# Shaping an antibody Fv against a bacterial methionine–tRNA ligase

This site on bacterial methionine–tRNA ligase posed a problem of mixed chemistry. Acidic and basic side chains lay close together on its loops, beside exposed backbone and nonpolar patches, so a charge that suited one residue could repel its neighbor. The structures and binding effects described here, however plausible, were computed and never measured.

Target sequence: MGKLLWQQAAFWPALGTLGIDVTTQDSPGEITIDDFVKVELKTARVKAVEPHPDADKLLVLTVEVGEEERTICAGIRQWWQPEQLVGKNIIIVANLAPRKLRGVLSQGMLLAVQDGDSVVPLTSMNPVQSGLRVS

Starting antibody Fv: VH: QVQLQQPGAELVKPGTSMKLSCKASGYTFTNQNIHWVKQRPGQGLEWIGMIQARFGWTKYNENFKSKATLTVDKSSSTAYMQFSSLTSEDSAVYYCVRILVLFPFQFFVFAYWGQGTTLTVSS VL: DIVLTQSPASLAVSLGQRATISCRASESLDLDEYDDLHWYQQKPGQPPKLLIFRASDLESGIPVRFSGSGSRTDFTLTINPVEADDVATYYCHQNLNDPFTFGSGTKLEIK

Predicted structure:
């Protein structure tokens, strides 16, 4: 259910007919607080990072989320090497339905921004424990 | 606006080495990777490789590992491709290309192309 | 390597008619509910120009008479109606896995 909200925004017919650059994409419109609470954002800590075996643009992150461990695929390999990420705090969408990306199960989504011409993962201003809910 | 400037043509003899340039402007050079693409008449487009402008990391199409070396000069915002020992099979148009990141950002396209350098290797 | 097989290699179409170009991938290009397949137009003496990305999304500034469809391994570029300005070679392209590969191209001519 949560993945349909974000992925359906990318399937909007108007986007396909208008020729869209990600930097000029139209806003999806206003949401309510009830919509926001459907998305579970949590802090996580990167424990290990490996290249994805079947998608060279992806990294496979093993992350700690409180007491659990998860695998998350992230499309940041062009800008980040594994050793830069291990030990870092990140923010994930924790309740995104698991999905297989080229054979590897991804159990959430890393949040990042496109800062001009690069992609930068989000983190907390200070170190925090993993598994904390973001609001 | 993103621009990639390449020399229009180069004529060289077989057996020499040569360095093609690609001068970037209109963006922060170290924020994006530069890709290189070869096009021979009637043979379509071949991806040669890429270089990460910030740290110099490279990836090569296996077919080009022994032929091409990719480098950057951050101070001049210029990417280079150097050929080892040229043959007539290296005669082609060579493009440098910068990607455009899409939403969601695991997707990208080859959106910004140089005009290409026509390399002719002839005795 | 992911092989992209385009058909036909060349195509002659009357002005105002529909042109259809096929691209078949040697493996599925599906990634996260998108297809990592893109279409480029190349006119003589020019670099390739992006037309369609992620199989069906139209690039800014490209006329709506260009459209893309398909999924997984089978993709189609449609030009309808064909205009004189469309004389070019068309390439499909994938950047899911190294080496990033292009189709062999389809040359469109007006008959």
């Amino acid at each position: 259910m949560g993945k349909l909200l974000w992925q359906q925004a990318a399937f909007w017919p108007a986007l396909g007919t208008l020729g869209i650059d990600v930097t000029t994409q139209d806003s999806p419109g206003e949401i309510t607080i009830d919509d926001f609470v459907k998305v579970e954002l949590k802090t996580a800590r990167v424990k290990a990072v490996e290249p994805h075996p079947d998608a060279d643009k992806l990294l496979v992150l093993t992350v700690e989320v409180g007491e659990e461990e998860r695998t998350i695929c992230a499309g940041i390999r062009q800008w980040w090497q594994p050793e830069q990420l291990v030990g870092k705090n990140i923010i994930i969408v924790a309740n995104l339905a698991p999905r297989k990306l080229r054979g590897v199960l991804s159990q959430g989504m890393l949040l990042a921004v496109q800062d001009g011409d690069s992609v930068v993962p989000l983190t907390s201003m200070n170190p925090v424990q993993s598994g904390l809910r973001v609001s | 606006q993103v621009q990639l400037q390449q020399p229009g043509a180069e004529l060289v003899k077989p057996g020499t080495s040569m360095k093609l340039s690609c001068k970037a402007s209109g963006y922060t050079f170290t924020n994006q990777n530069i890709h290189w693409v070869k096009q021979r008449p009637g043979q379509g487009l071949e991806w040669i490789g890429m270089i990460q402008a910030r740290f110099g990391w490279t990836k090569y199409n296996e077919n080009f590992k022994s032929k091409a070396t990719l480098t950057v000069d951050k101070s001049s915002s210029t990417a280079y491709m150097q050929f080892s020992s040229l043959t007539s099979e290296d005669s082609a148009v060579y493009y440098c290309v910068r990607i455009l990141v899409l939403f969601p950002f695991q997707f990208f396209v080859f959106a910004y192309w140089g005009q290409g350098t026509t390399l002719t290797v002839s005795s | 390597d992911i092989v992209l097989t385009q058909s036909p290699a060349s195509l002659a179409v009357s002005l105002g008619q529909r042109a259809t170009i096929s691209c078949r991938a040697s493996e599925s290009l599906d990634l996260d509910e998108y297809d990592d397949l893109h279409w480029y137009q190349q006119k003589p003496g020019q670099p390739p120009k992006l037309l369609i990305f992620r199989a069906s999304d139209l690039e800014s500034g490209i006329p709506v008479r260009f459209s893309g469809s398909g999924s997984r391994t089978d993709f189609t570029l449609t030009i309808n109606p064909v205009e004189a300005d469309d004389v070019a070679t068309y390439y499909c392209h994938q950047n899911l896995n190294d080496p990033f590969t292009f189709g062999s191209g389809t040359k469109l001519e007006i008959k």

Binder residues are marked HC (heavy chain) or LC (light chain), and unmarked residues belong to the target. Numbering is sequential along each chain, not by an antibody scheme. Each variant was made from, and compared with, the best design so far, called the parent sequence.

## The light-chain loops and heavy-chain aromatics

The first variant put glutamate in place of LC Asp32, which had touched Leu101 and formed a salt bridge with Arg99, and isoleucine in place of LC Phe53, a framework residue without steady target contact. These swaps impaired predicted binding. No reliable pose emerged, so the cause could not be traced to either one.

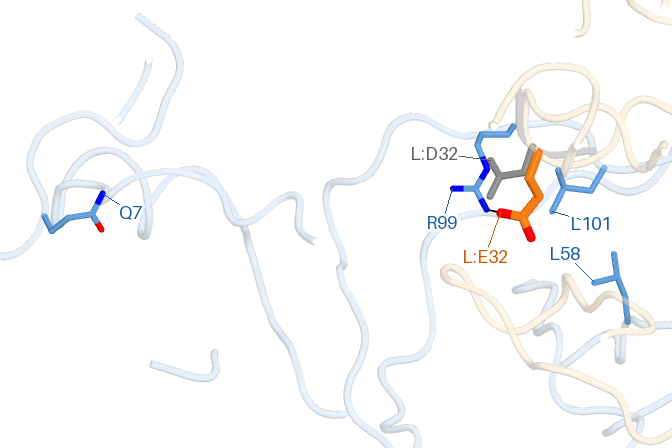
Glutamate in place of LC Asp32 near Arg99 and Leu101, with the old side chain gray, the new one orange and target residues blue. The close-ups each come from a single predicted structure, whose polar contacts are dashed; the text counts only contacts that most of the models share.

Next came alanine in place of LC Asp32, tyrosine in place of HC Trp57, which had rested on Gln81, and proline in place of HC Phe103, which had lain against Val22 and Gln25. This variant was a weaker predicted binder, and its placement was uncertain. Alanine cannot pair with Arg99, a possible cost, though the other swaps may also have mattered.

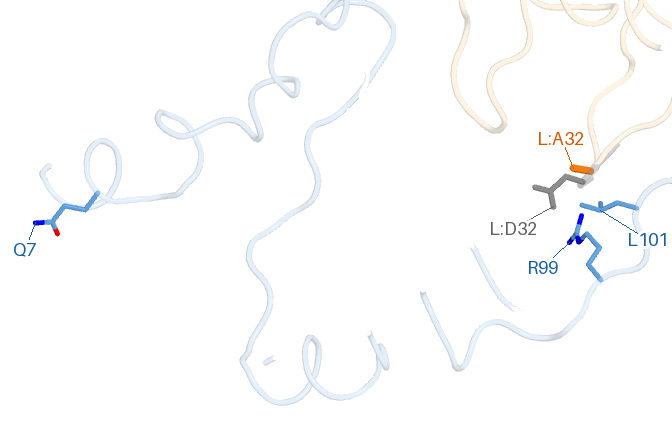
Alanine in place of LC Asp32, with Gln7, Arg99 and Leu101.

Another variant had alanine in place of HC Phe108, which had packed against Lys57 and Gln78, and tyrosine in place of LC Asn97, which had hydrogen-bonded to the backbone of Asp54, Ala55 and Asp56. Binding was expected to decrease relative to the parent sequence. Without a trustworthy pose, lost packing and a ring crowding that loop were only guesses at the cause.

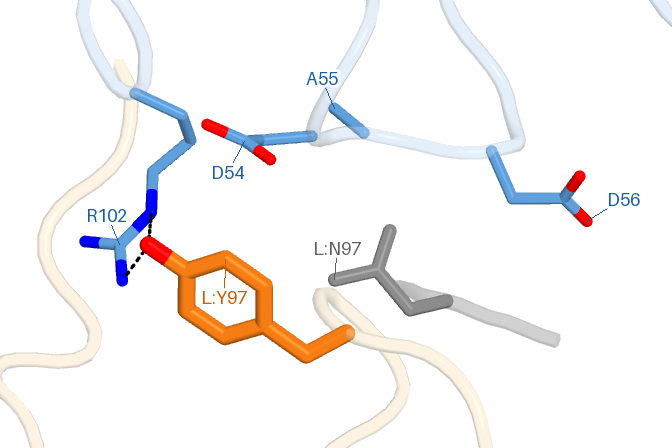
Tyrosine in place of LC Asn97, beside Asp54, Ala55, Asp56 and Arg102.

Glutamine in place of HC Trp57, the partner of Gln81, was combined with asparagine in place of HC Arg98, which had formed a salt bridge with Asp117. Serine also went in place of LC Leu31, which had brushed Lys57, Leu58, Leu101 and Arg102. The modelled association was disfavored, again with no dependable pose. Giving up a charge pair and nonpolar surface together plausibly hurt. The starting design remained the parent sequence.

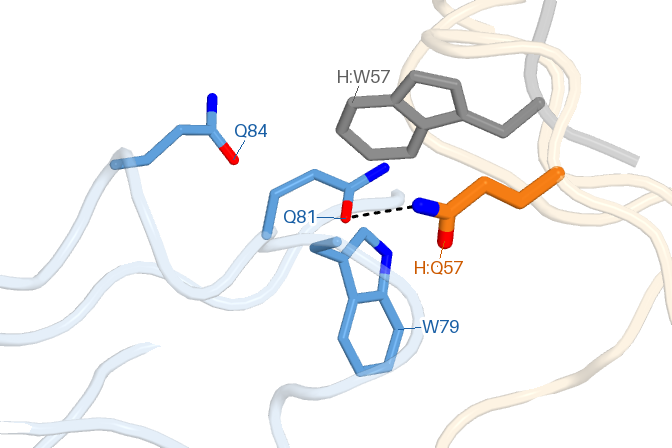
Glutamine in place of HC Trp57, near Trp79, Gln81 and Gln84.

## The CDR-H3 tip and the surface around Gln78

Proline in place of HC Phe103, which had touched Val22 and Gln25, returned alongside tyrosine in place of HC Phe105, which had covered Gly75, Ile76, Ala112 and Val119. The computed verdict was improved binding, and both swaps were kept.

In a shifted pose, HC Pro103 had no lasting contact, while HC Tyr105 packed on Leu101 and made a backbone-to-backbone hydrogen bond with Gly75. The backbones of HC Ile99 and HC Val101 also bonded to Gln114. Proline restricts backbone shape, so the gain may have come from a reseated loop, though neither swap was tested alone.

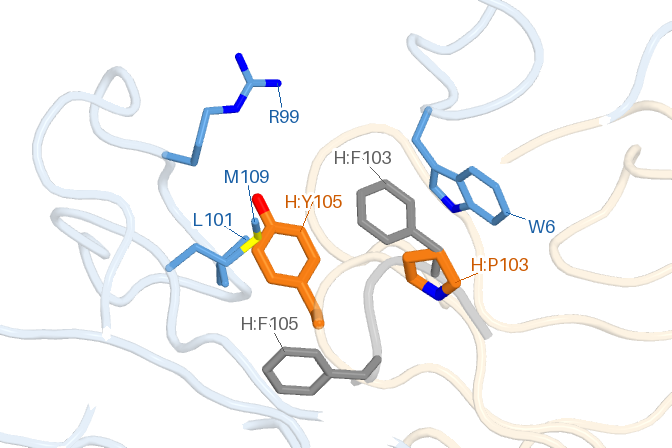
Tyrosine in place of HC Phe105 and proline in place of HC Phe103, with the old binder laid onto the new pose near Trp6, Arg99 and Leu101.

The next variant carried valine in place of HC Asn33, arginine in place of HC Lys59 and threonine in place of HC Phe108. Of the old residues, the asparagine had grazed Gln78, Trp79 and Asp117, the lysine had grazed Gln78, and the phenylalanine had packed on it. Together the swaps boosted predicted binding and entered the parent sequence.

The pose moved again. HC Val33 packed on Gln78 and Trp79, and HC Thr108 on Trp79, suggesting that compact, branched side chains fitted well against the indole ring. HC Arg59 sat near the like charge of Arg77, with no obvious benefit.

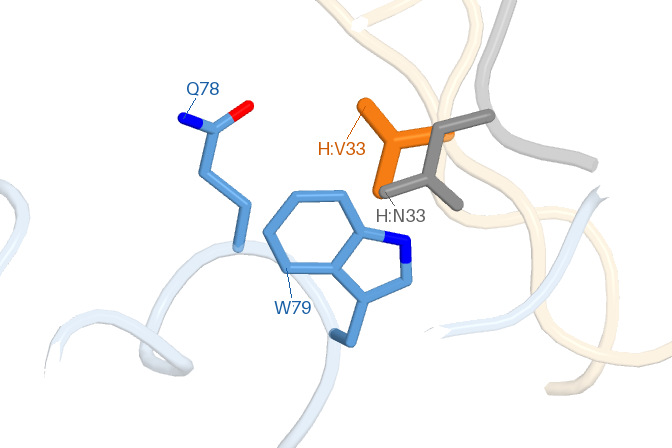
Valine in place of HC Asn33, beside Gln78 and Trp79.

Asparagine then went in place of HC Gln52, which had packed on Trp79 and bonded to its backbone. Glycine went in place of HC Gln106, which had bonded to the Gly75 and Leu110 backbones and touched Ile76 and Ala112. The same variant had asparagine in place of LC Asp98, which had a backbone bond to Asp56 but shared its charge, and tryptophan in place of LC Phe100, which lacked a steady contact. It was a stronger predicted binder and became the parent sequence.

After another shift, HC Asn52 bonded to the Gln78 backbone, while HC Gly106 and LC Asn98 made only slight contact. LC Trp100 hydrogen-bonded to Asp56. Removing a repelling charge and adding a donor probably suited that aspartate, although credit belonged to the whole set.

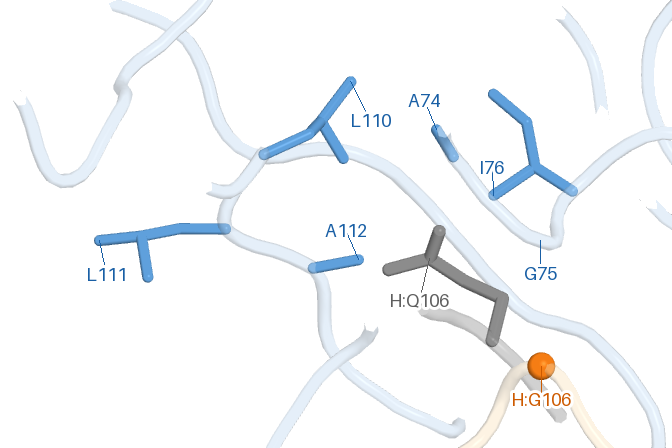
Glycine in place of HC Gln106, with Gly75, Ile76, Leu110 and Ala112.

Asparagine in place of HC Val33, which had packed on Gln78 and Trp79, came with arginine in place of HC Asn52, a partner of the Gln78 backbone. Glycine also went in place of HC Arg59, which by now lay against Arg77 and formed a salt bridge with Asp56. Binding was expected to fall far below that of the parent sequence.

HC Asn33 and HC Arg52 both bonded to the Gln78 backbone, but HC Gly59 lost touch with the target, and HC His35 lost its bond to Gln78. The new backbone bond apparently could not repay the missing salt bridge and packing.

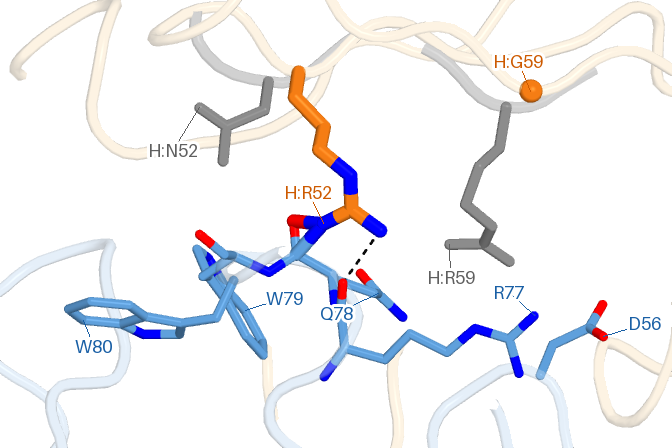
Arginine in place of HC Asn52 and glycine in place of HC Arg59, near Asp56, Arg77, Gln78 and Trp79.

## CDR-H3 and the edges of the interface

Alanine in place of HC Gly106, which had skimmed Lys57 and Gly75, was paired with leucine in place of LC Asn98, which had skimmed Asp56. The predicted association was disfavored, and both were dropped. HC Ala106 packed on Trp79 and Val119, while LC Leu98 lay against Asp56 and bonded to it through its backbone. The added contacts did not explain the decline, though covering a carboxylate with hydrocarbon can be costly.

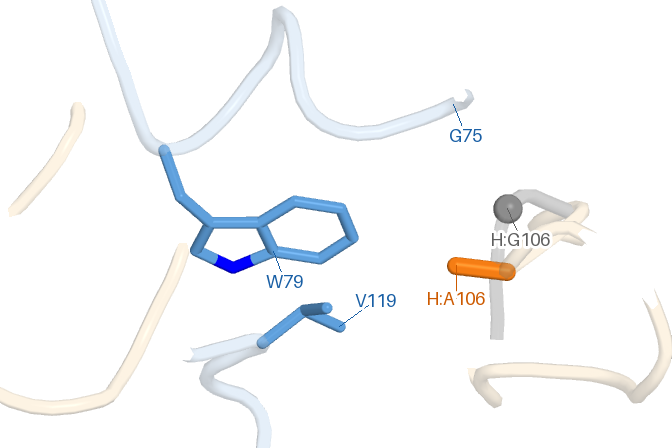
Alanine in place of HC Gly106, with Gly75, Trp79 and Val119.

Tryptophan in place of HC Tyr27, which had lightly touched Gly116 and Asp117, accompanied serine in place of LC Asp30, whose backbone had bonded to Arg102. The computed verdict was essentially unchanged binding, so the parent sequence stayed. HC Trp27 found no steady partner, and LC Ser30 kept the bond to Arg102, presumably because a backbone bond needs no particular side chain.

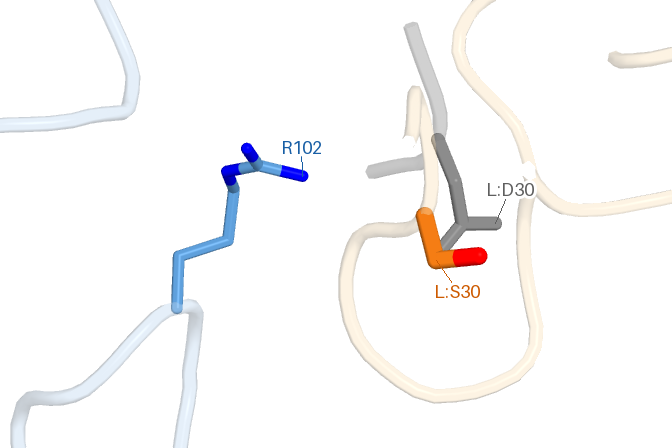
Serine in place of LC Asp30, beside Arg102.

Valine went in place of HC Tyr105, which had packed on Ala112 and Val119 and bonded to the Leu110 backbone. With it came isoleucine in place of LC Asp30, the backbone partner of Arg102, and arginine in place of LC Asn98, at the edge of Asp56. The swaps impaired predicted binding and were discarded.

HC Val105 touched Gln8, Ala10 and Val119 but made no bond to Leu110, while LC Ile30 kept its backbone bond. LC Arg98 gained a salt bridge with Asp56 but approached Arg77. Losing the tyrosine's fit was a likely cost, perhaps compounded by that repulsion.

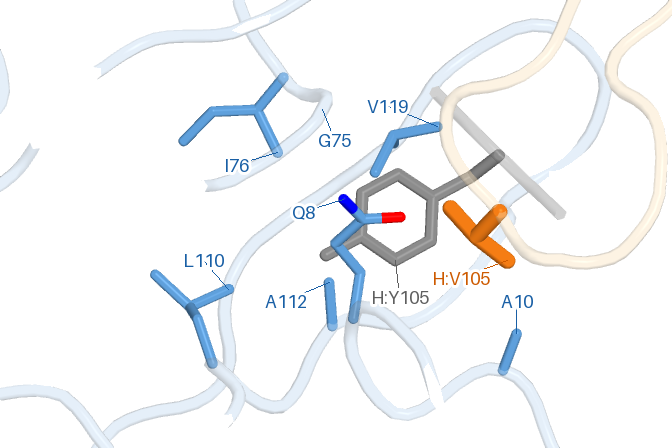
Valine in place of HC Tyr105, with Gln8, Ala10, Leu110, Ala112 and Val119.

Another variant had tryptophan in place of HC Val33, which had packed on Gln78 and Trp79, and leucine in place of HC Trp57, which had touched Gln81 and bonded to Gln84. It also had leucine in place of HC Val101, a neighbor of Trp79, Gln114 and Asp117, and arginine in place of HC Pro103, which had rested on Asp21. It was a weaker predicted binder and was set aside.

HC Trp33 bonded to the Gln78 backbone but no longer packed on Trp79. HC Leu57 lost Gln84, HC Leu101 lost Gln114, and HC Arg103 added Thr23. HC His35 and HC Thr108 both lost their bonds to Gln78, suggesting that extra bulk had disturbed this region.

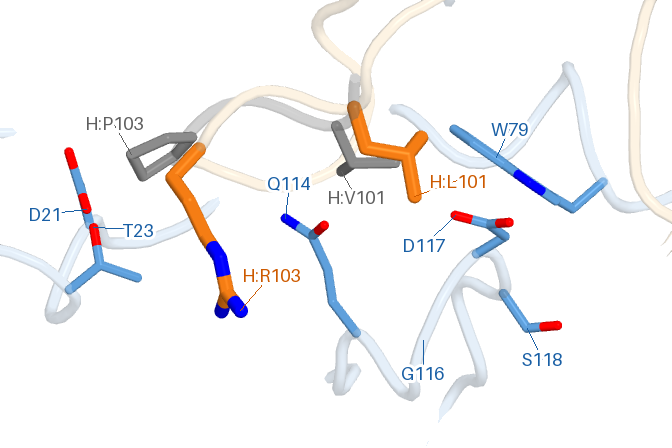
Leucine in place of HC Val101 and arginine in place of HC Pro103, near Asp21, Thr23, Trp79, Gln114 and Asp117.

## The light chain at Arg99 and Lys57

Glutamate in place of LC Asp32 was tried again. The aspartate by now bonded to the Thr17 and Leu18 backbones as well as pairing with Arg99. Alongside came phenylalanine in place of HC Tyr27, which had grazed Gly116 and Asp117, and leucine in place of HC Ile99, which had grazed Gln78, Trp79 and Asp117. Binding was expected to stay about level, and the parent sequence was retained.

LC Glu32 packed on Arg99 and Leu101 without the salt bridge or backbone bonds, and the heavy-chain replacements made little or no contact. New bonds from LC Asn95 to Lys57 may have offset the losses.

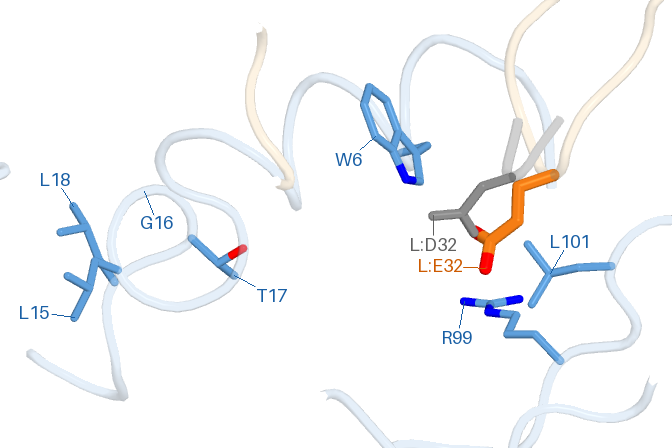
Glutamate in place of LC Asp32, with Thr17, Leu18, Arg99 and Leu101.

Tyrosine in place of LC Arg54, which had no steady target contact, was joined by threonine in place of LC Asn97, which had hydrogen-bonded to Asp54. The modelled association was favored over that of the parent sequence, and both swaps were kept.

The pose shifted, leaving LC Thr97 only loosely near Asp54 and Asp56. LC Tyr54 and LC Asn95 both hydrogen-bonded to Lys57. Trading a positive side chain for a neutral hydroxyl plausibly suited that lysine, though the two swaps were never separated.

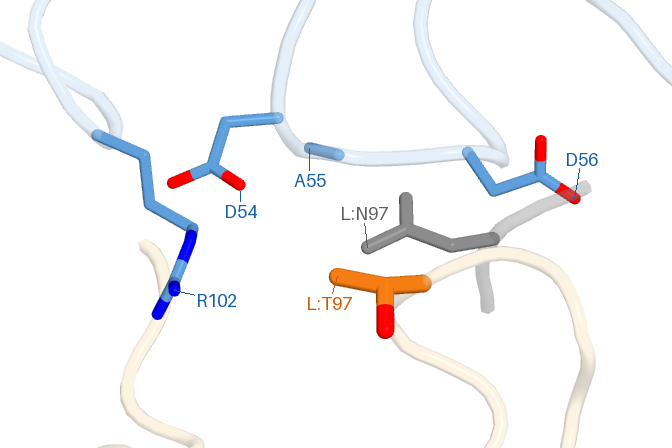
Threonine in place of LC Asn97, beside Asp54, Ala55, Asp56 and Arg102.

## The resulting interface

That variant was the best overall, with a confidently modelled interface and far better predicted binding than the start. It carried HC Val33, Asn52, Arg59, Pro103, Tyr105, Gly106 and Thr108, together with LC Tyr54, Thr97, Asn98 and Trp100.

Final antibody Fv: VH: QVQLQQPGAELVKPGTSMKLSCKASGYTFTNQVIHWVKQRPGQGLEWIGMINARFGWTRYNENFKSKATLTVDKSSSTAYMQFSSLTSEDSAVYYCVRILVLPPYGFTVFAYWGQGTTLTVSS VL: DIVLTQSPASLAVSLGQRATISCRASESLDLDEYDDLHWYQQKPGQPPKLLIFYASDLESGIPVRFSGSGSRTDFTLTINPVEADDVATYYCHQNLTNPWTFGSGTKLEIK

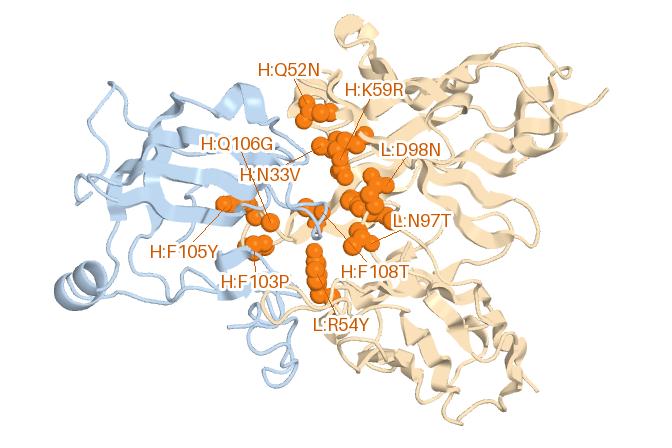
The whole final complex, with the target pale blue, the binder pale orange and side chains that differ from the start as orange spheres.

## What the target wants from a binder

Around Gln78 and Trp79, the predictions favored compact packing from HC Val33, HC Val101 and HC Thr108, with hydrogen bonds to Gln78 from HC His35, HC Asn52 and HC Thr108. They favored aromatics on either side: HC Trp57 against Gln81 and Gln84, and HC Tyr105, next to a glycine, across Gly75, Ile76, Ala112 and Val119.

The preferred models also met each of the main charges with a suitable partner. Asp56 took HC Arg59 and the donor LC Trp100, with neutral LC Asn98 nearby. Lys57 took LC Asp36, LC Tyr54 and LC Asn95. Asp117 paired with HC Arg98, and Arg99 with LC Asp32 and LC Glu33. HC position 27 and LC position 30 appeared more tolerant.

The predictions argued against bulk at HC position 33, a small side chain at HC position 105, a charged or greasy one at LC position 98, and above all the combination that stripped away HC Arg59 and the packing of HC Val33. Because the swaps always came in groups, these preferences for single positions remained inferences.